Designing an antibody against a Myxococcia nucleotidyltransferase domain protein

The target is a polymerase beta nucleotidyltransferase domain-containing protein from Myxococcia, possibly just one domain of it. The site spans a helix near the start of the chain, a later strand and helix, and nearby loops, mixing charged and nonpolar side chains.

Target sequence: MDLEPARDRILREVSAVAVIYLFGSAARDDLHASSDVDLAFLADRPLDPVARFALQERIAGDLHRDVDLVDLRTASTVMRVQVIVGGQILFERDPAERALFEASALGAYARLNEARRDILEDVRRSGRVHG

Starting antibody Fv: VH: EVQLQQSGPELVQPGASVKISCKTSGYDFTDKIIHWVKQSHGKSLEWIGGIFPLLGITSYKQSFKDKATLTVDKSSSTAYMELNSLTSEDSAVYYCATSRFDYWGQGTLVTVSA VL: DILLTQSPAILSVSPGERVSFSCRASQSIYNQLHWFQQRINGSPRLLIEYTTRLASGIPSRFSGSGSGTDFTLTINSVESEDIADYYCQQELSTPRTFGSGTKLEIK

Predicted structure:
């Protein structure tokens, strides 16, 4: 599948794009004719949600497929990691800047998992749910 | 306010090395890439490279890979550029700047005397 | 490397005139172009980021336009403090590259 039209449209319509990823089933080369295309971008500032949805629909028109477009500036820690771990890079403005983003997201994810484990450990040690 | 303060002018002999400092303040030093830019007399600005302070990751223009070395000292919020094997073609003003070139140092004049 | 070509090398205008600076890229850089001002003995100063967005503290007489390969910086009424060299710079990829500059003079 040619993803140049999607990459080009994002670069035309979004200011200050730092990175664009393909993720999900398309990134794993698991495309069937009906598969959705999952795209993510990082820009200096979050894109207005209405503008992001409109852009998503224009890209879907370009590709003749359903598209999910993720704004990494506002995405959850879990979503950022899914994109980073499972994704392919379609565009990067600066490899060092991408490395910063990825390190920060992975660090935040590690801290989230540690907090969850500490909560579960406290429940196990107390022997009671009510604490 | 973000500020970048560079070390003073250098007058050096051909073949020597020089190390230029860029002390930053007004922001978290690890949040921004520090770029270095050369401006020769009568010529345009030329990007040398950049360094990401948190991880020490560097990127260089190919022509500067063997000329310049970028380092940081996180404890003092200072970036450094070392230029080696200086020739008269290295005589220029050198600037440090933040990620989006939105803040610049005052420049450091390096003069390589014949 | 992406080459940025600025023209003309020198612009000479009277105060109050409208002036435009041209920057042409060797390939499409979308909207990834910045403009800088450098007064004599000064450091570069960011004027316009991403083609059209005024940097903080920049007067509204400055504006930017263009896309793809052709970009324009405009001063709609030149003031004496605008005497400087003006550079474009692309942010699409490394190595970052700058135009050769246009010098603004007052006649």
């Amino acid at each position: 599948m040619d993803l140049e039209p999607a990459r080009d449209r994002i670069l035309r319509e979004v200011s200050a794009v730092a990175v664009i990823y393909l993720f999900g089933s398309a990134a794993r080369d698991d495309l069937h004719a009906s598969s959705d295309v999952d795209l993510a971008f990082l820009a200096d500032r979050p894109l207005d949600p209405v503008a992001r949805f409109a852009l998503q629909e224009r890209i879907a028109g370009d590709l003749h497929r359903d598209v999910d477009l993720v704004d990494l500036r506002t995405a959850s820690t879990v979503m950022r990691v899914q994109v980073i771990v499972g994704g392919q890079i379609l565009f990067e403005r600066d490899p060092a800047e991408r490395a910063l983003f990825e390190a920060s997201a992975l660090g935040a994810y590690a801290r989230l998992n540690e907090a969850r484990r500490d909560i579960l450990e406290d429940v196990r040690r107390s022997g009671r749910v009510h604490g | 306010e973000v500020q970048l303060q560079q070390s003073g002018p250098e007058l050096v002999q051909p073949g020597a090395s020089v190390k230029i400092s860029c002390k930053t303040s007004g922001y978290d030093f690890t949040d921004k890439i520090i770029h270095w830019v050369k401006q020769s007399h009568g010529k345009s600005l030329e990007w040398i490279g950049g360094i990401f302070p948190l991880l020490g990751i560097t990127s260089y223009k190919q022509s500067f890979k063997d000329k310049a070395t970028l380092t940081v000292d996180k404890s003092s919020s200072t970036a450094y550029m070392e230029l080696n094997s200086l020739t008269s073609e290295d005589s220029a003003v050198y600037y440090c700047a933040t990620s989006r070139f939105d803040y610049w140092g005052q420049g450091t004049l390096v003069t390589v005397s014949a | 490397d992406i080459l940025l070509t600025q023209s003309p090398a020198i612009l000479s205008v009277s105060p109050g005139e409208r002036v435009s600076f041209s920057c042409r890229a060797s390939q499409s850089i979308y909207n990834q172009l910045h403009w800088f001002q450098q007064r004599i003995n000064g450091s570069p100063r960011l004027l316009i980021e991403y083609t059209t967005r005024l940097a903080s503290g920049i007067p509204s007489r400055f504006s930017g336009s263009g896309s793809g390969t052709d970009f324009t910086l405009t001063i709609n009424s030149v003031e004496s403090e605008d005497i400087a060299d003006y550079y474009c710079q692309q942010e699409l990829s490394t190595p970052r590259t700058f135009g050769s500059g246009t010098k603004l003079e007052i006649k």

All structures and binding effects here are computed, not measured. Numbering runs sequentially along each chain. The prefixes H: and L: mark the antibody's heavy and light chains, and unprefixed residues belong to the target.

1. L:E91D and L:T94D place two aspartates in CDR-L3. The starting design has no reliable pose, so neither old residue has known contacts. Is the variant predicted to bind more tightly or more loosely? More loosely. Its pose is also uncertain, leaving the cause open.

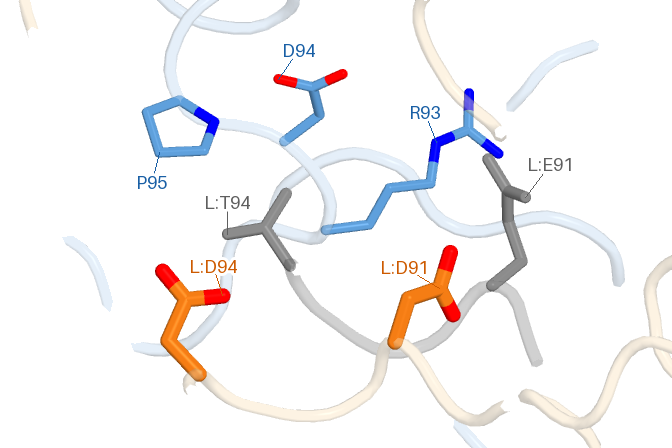
L:E91D and L:T94D with Arg93, Asp94 and Pro95; close-ups show old side chains in gray, new ones in orange and target residues in blue. Dashes in these pictures mark polar contacts in a single prediction; the text goes by what most predictions agree on, which may be fewer bonds.

2. L:Y30W enlarges an aromatic ring in CDR-L1, and L:R53L removes a positive charge from CDR-L2. Neither old residue has an established partner. What is the predicted consequence for binding? Decline. No dependable contacts emerge to implicate either substitution.

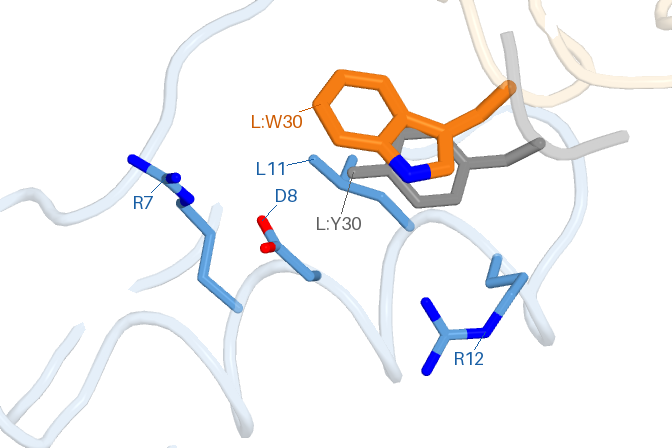
L:Y30W with Arg7, Asp8, Leu11 and Arg12.

3. L:Y30R and L:T94R put long, positive side chains at two light-chain positions whose contacts are unknown. Do they weaken or strengthen predicted binding? They weaken it. The pose stays unsettled, so we cannot tell whether charge or size matters.

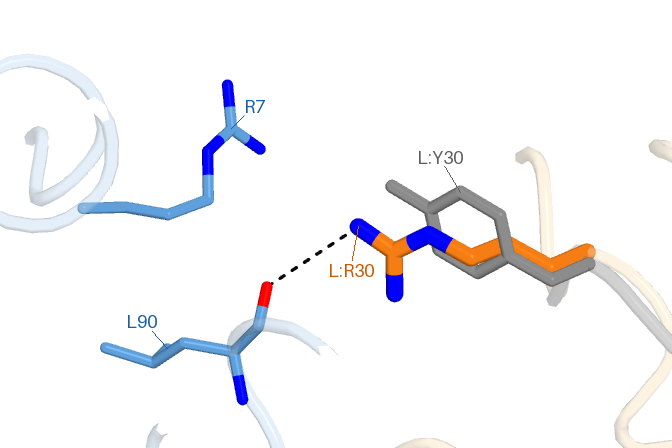
L:Y30R with Arg7 and Leu90, the old binder overlaid on the new pose.

4. L:L92E trades a CDR-L3 leucine, with no assigned contacts, for a negatively charged glutamate. Does the model describe a stronger binder or a weaker one? A weaker one. Losing nonpolar surface may be the cost, but no trustworthy pose confirms this.

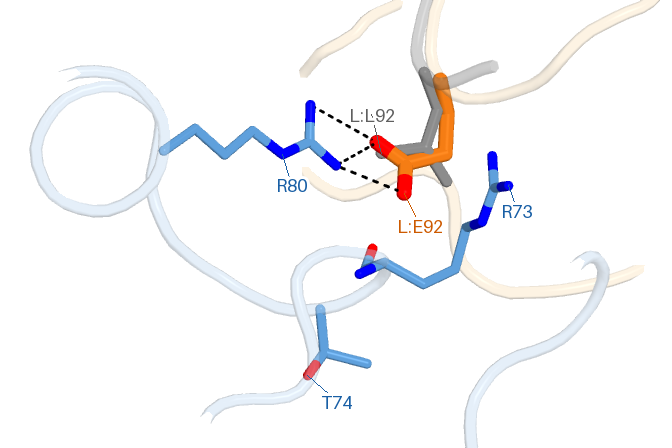
L:L92E with Arg73, Thr74 and Arg80, the old binder overlaid on the new pose.

5. L:S93H replaces a small CDR-L3 serine, its partners unknown, with a polar ring. Is the expected grip tighter or looser than that of the best design so far? Looser. The histidine's placement is too uncertain to explain why.

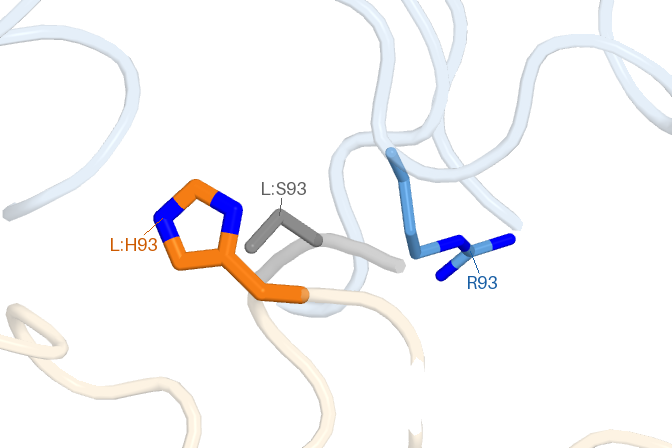
L:S93H with Arg93.

6. L:S93L gives the same unplaced serine a branched, nonpolar replacement. What verdict sums up the computed effect on binding? Decline. As with histidine, added bulk yields no convincing pose.

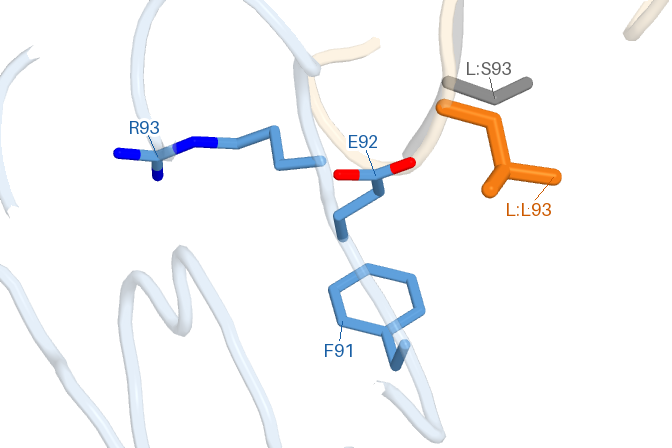
L:S93L with Phe91, Glu92 and Arg93.

7. H:F52W widens a ring in CDR-H2, while H:R100E reverses a charge in CDR-H3. Neither old residue has defined contacts. Does modelled binding weaken or strengthen? It weakens. With two substitutions and no firm pose, their effects cannot be separated.

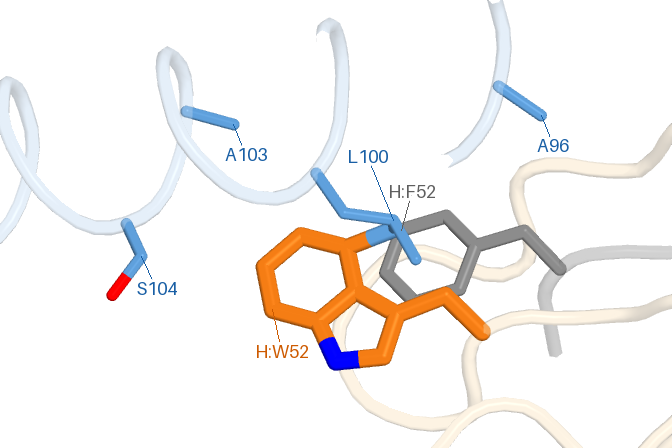
H:F52W with Ala96, Leu100, Ala103 and Ser104.

8. L:T94S keeps the hydroxyl but drops the methyl group of a threonine with no known partner. Is the predicted binder stronger or weaker? Weaker. The model offers no reliable contacts to account for it.

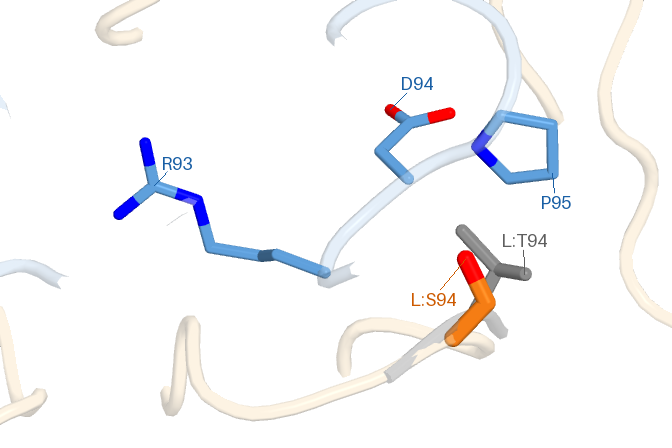
L:T94S with Arg93, Asp94 and Pro95.

9. L:T94K swaps that unplaced threonine for a flexible, positive lysine. Should we expect tighter or looser binding? Looser, again with an uncertain pose. Both single replacements of this threonine fare worse, for reasons the structures leave unclear.

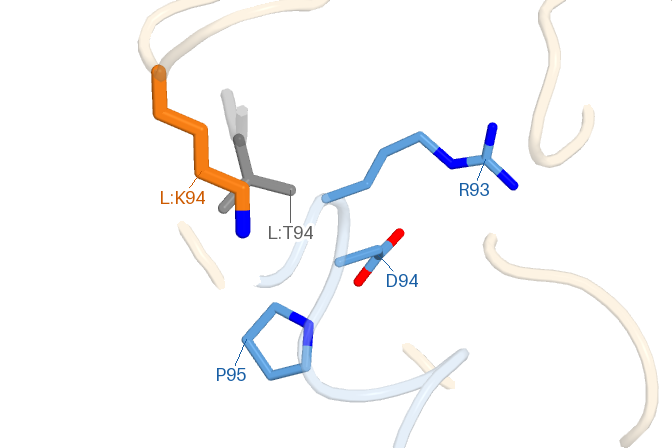
L:T94K with Arg93, Asp94 and Pro95.

10. H:L55R and H:I57R turn two nonpolar CDR-H2 residues, neither with established contacts, into arginines. What happens to predicted binding? Decline. This loop may need its nonpolar character, though no settled pose shows that. The starting design remains the best design so far.

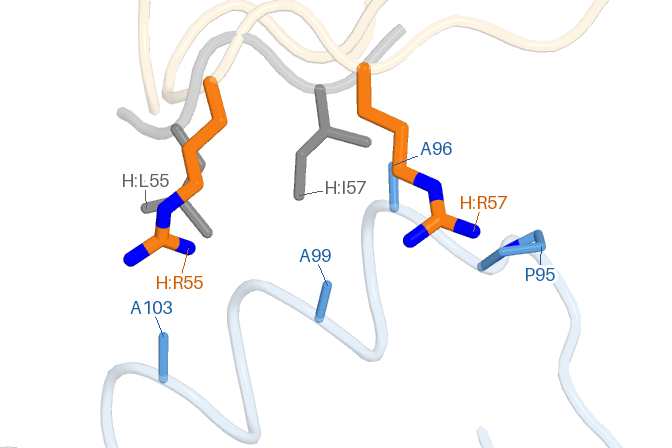
H:L55R and H:I57R with Pro95, Ala96, Ala99 and Ala103.

11. H:F52Y adds a hydroxyl to a CDR-H2 phenylalanine whose contacts are unknown. Does it weaken or strengthen predicted binding? It strengthens it greatly, and is carried forward. A credible pose now appears, in which H:Tyr52 hydrogen-bonds to Asp94 and lies against Asp94, Ala96, Glu97 and Leu100. Tyrosine probably suits this mixed surface because its ring covers nonpolar atoms while its hydroxyl engages the aspartate. The side chains of phenylalanine and of round 7's tryptophan lack that hydroxyl.

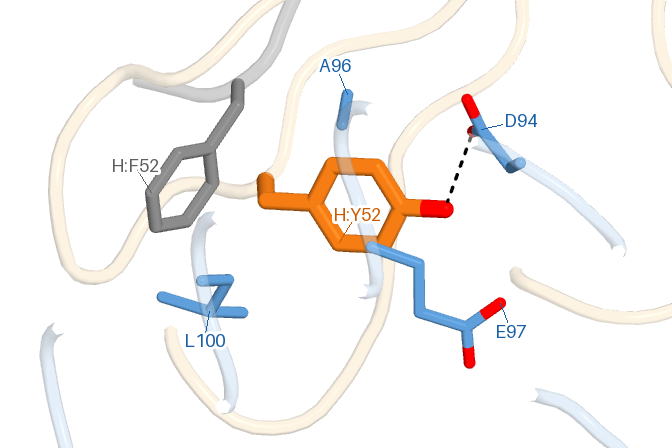
H:F52Y with Asp94, Ala96, Glu97 and Leu100.

12. L:S93D introduces a negative charge where the serine, in the best design so far, only grazes Arg93. Which does the model describe, a stronger binder or a weaker one? A far weaker one. Despite their opposite charges, the aspartate likewise only brushes Arg93. Elsewhere, L:Tyr50 gains a hydrogen bond to Arg93 and L:Glu91 settles against it, but the positive H:Arg100 also comes close to that arginine. Packing is lost between H:Tyr52 and Asp94, H:Leu55 and Leu100, and H:Ile57 and Ala99. The likely cost is a shifted fit that loosens CDR-H2 and brings like charges together.

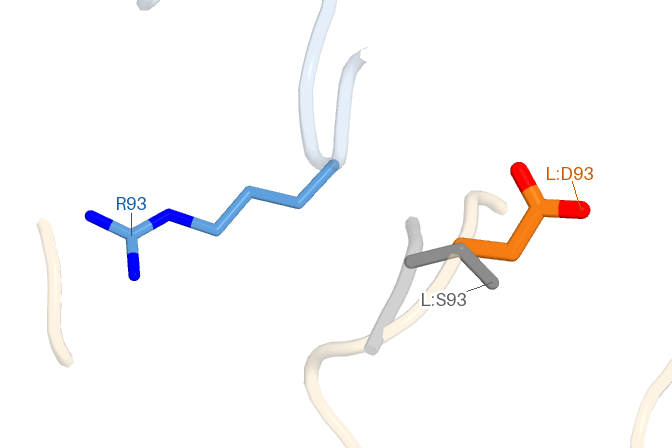
L:S93D with Arg93.

13. H:S99K and L:Q32K add lysines to CDR-H3 and CDR-L1. The serine has no lasting target contact, and the glutamine just skims Leu11, Val14 and Ala16. Is predicted binding tighter or looser? Tighter, and both substitutions are kept. H:Lys99 forms a salt bridge with Asp44, although it also sits near the positive Arg93. L:Lys32 hydrogen-bonds to the backbone of Leu11, Val14 and Ser15 and rests against Leu11 and Ser15. Backbone carbonyls exposed where a helix ends are natural partners for a lysine's amino group. L:Glu91 gains packing with Arg93, while H:Arg100 loses its salt bridge to Asp44, H:Tyr52 its packing with Asp94, and H:Ile57 its packing with Ala99. The new polar bonds plausibly outweigh these losses, but neither lysine can be credited alone.

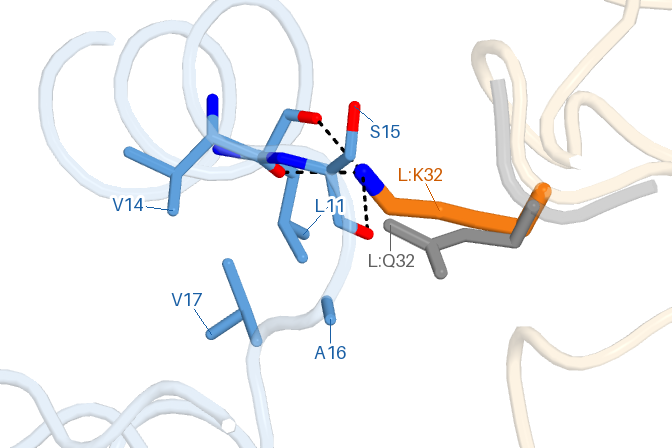
L:Q32K with Leu11, Val14, Ser15, Ala16 and Val17.

14. L:S93Y puts a large aromatic side chain in place of the serine that lightly touches Arg93. What is the computed change in binding? None, or nearly so, and the serine stays. The tyrosine leans against Phe91, but this extra contact apparently brings no net benefit.

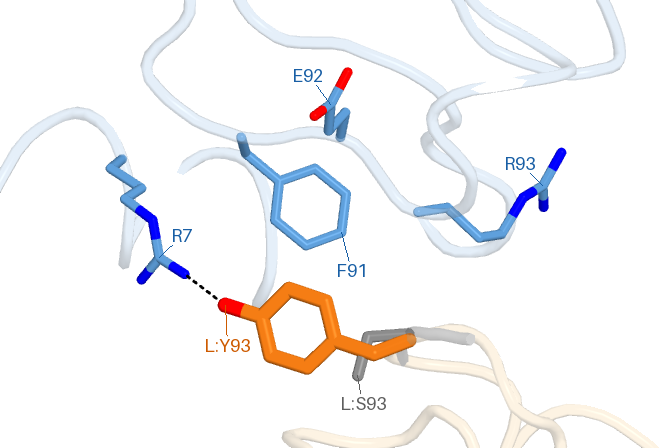
L:S93Y with Arg7, Phe91, Glu92 and Arg93.

The best design overall comes from round 13 and carries H:F52Y, H:S99K and L:Q32K. It is predicted to bind far better than the starting design, with a confidently modelled interface.

Final sequence: VH: EVQLQQSGPELVQPGASVKISCKTSGYDFTDKIIHWVKQSHGKSLEWIGGIYPLLGITSYKQSFKDKATLTVDKSSSTAYMELNSLTSEDSAVYYCATKRFDYWGQGTLVTVSA VL: DILLTQSPAILSVSPGERVSFSCRASQSIYNKLHWFQQRINGSPRLLIEYTTRLASGIPSRFSGSGSGTDFTLTINSVESEDIADYYCQQELSTPRTFGSGTKLEIK

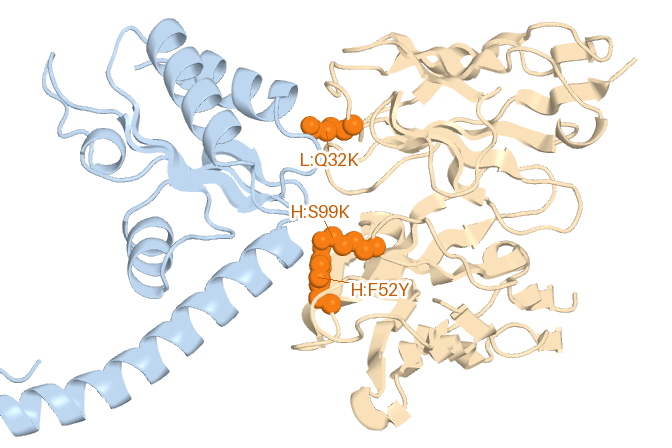
The whole final complex, with the target in pale blue, the binder in pale orange and side chains that differ from the start as orange spheres.

What does this target want from a binder? The predictions most clearly favor tyrosine at H:52, with a hydroxyl for Asp94 and a ring against Ala96, Glu97 and Leu100. Beside it, nonpolar H:Leu55 and H:Ile57 cover Leu100, and H:Ser59 adds a hydrogen bond to Asp94. As a pair, lysines are favored at H:99, facing Asp44, and at L:32, facing the backbone of Leu11, Val14 and Ser15.

The rest of the modelled interface relies on inherited light-chain residues. Aromatic L:Tyr30 hydrogen-bonds to Asp8 and lies along Leu11 and Arg12, polar L:Asn31 bonds to Ser15, and L:Tyr50 covers Ser15 and Ala16. Acidic L:Glu91 pairs with Arg93 despite lying near Asp44, nonpolar L:Leu92 meets Phe91, and L:Thr94 bonds backbone to backbone with Arg93.

The predictions argue most strongly against aspartate at L:93, where nothing tried beats serine. More tentatively, since those poses are uncertain, they disfavor replacing L:Thr94, putting glutamate at L:92, or placing arginines at both H:55 and H:57.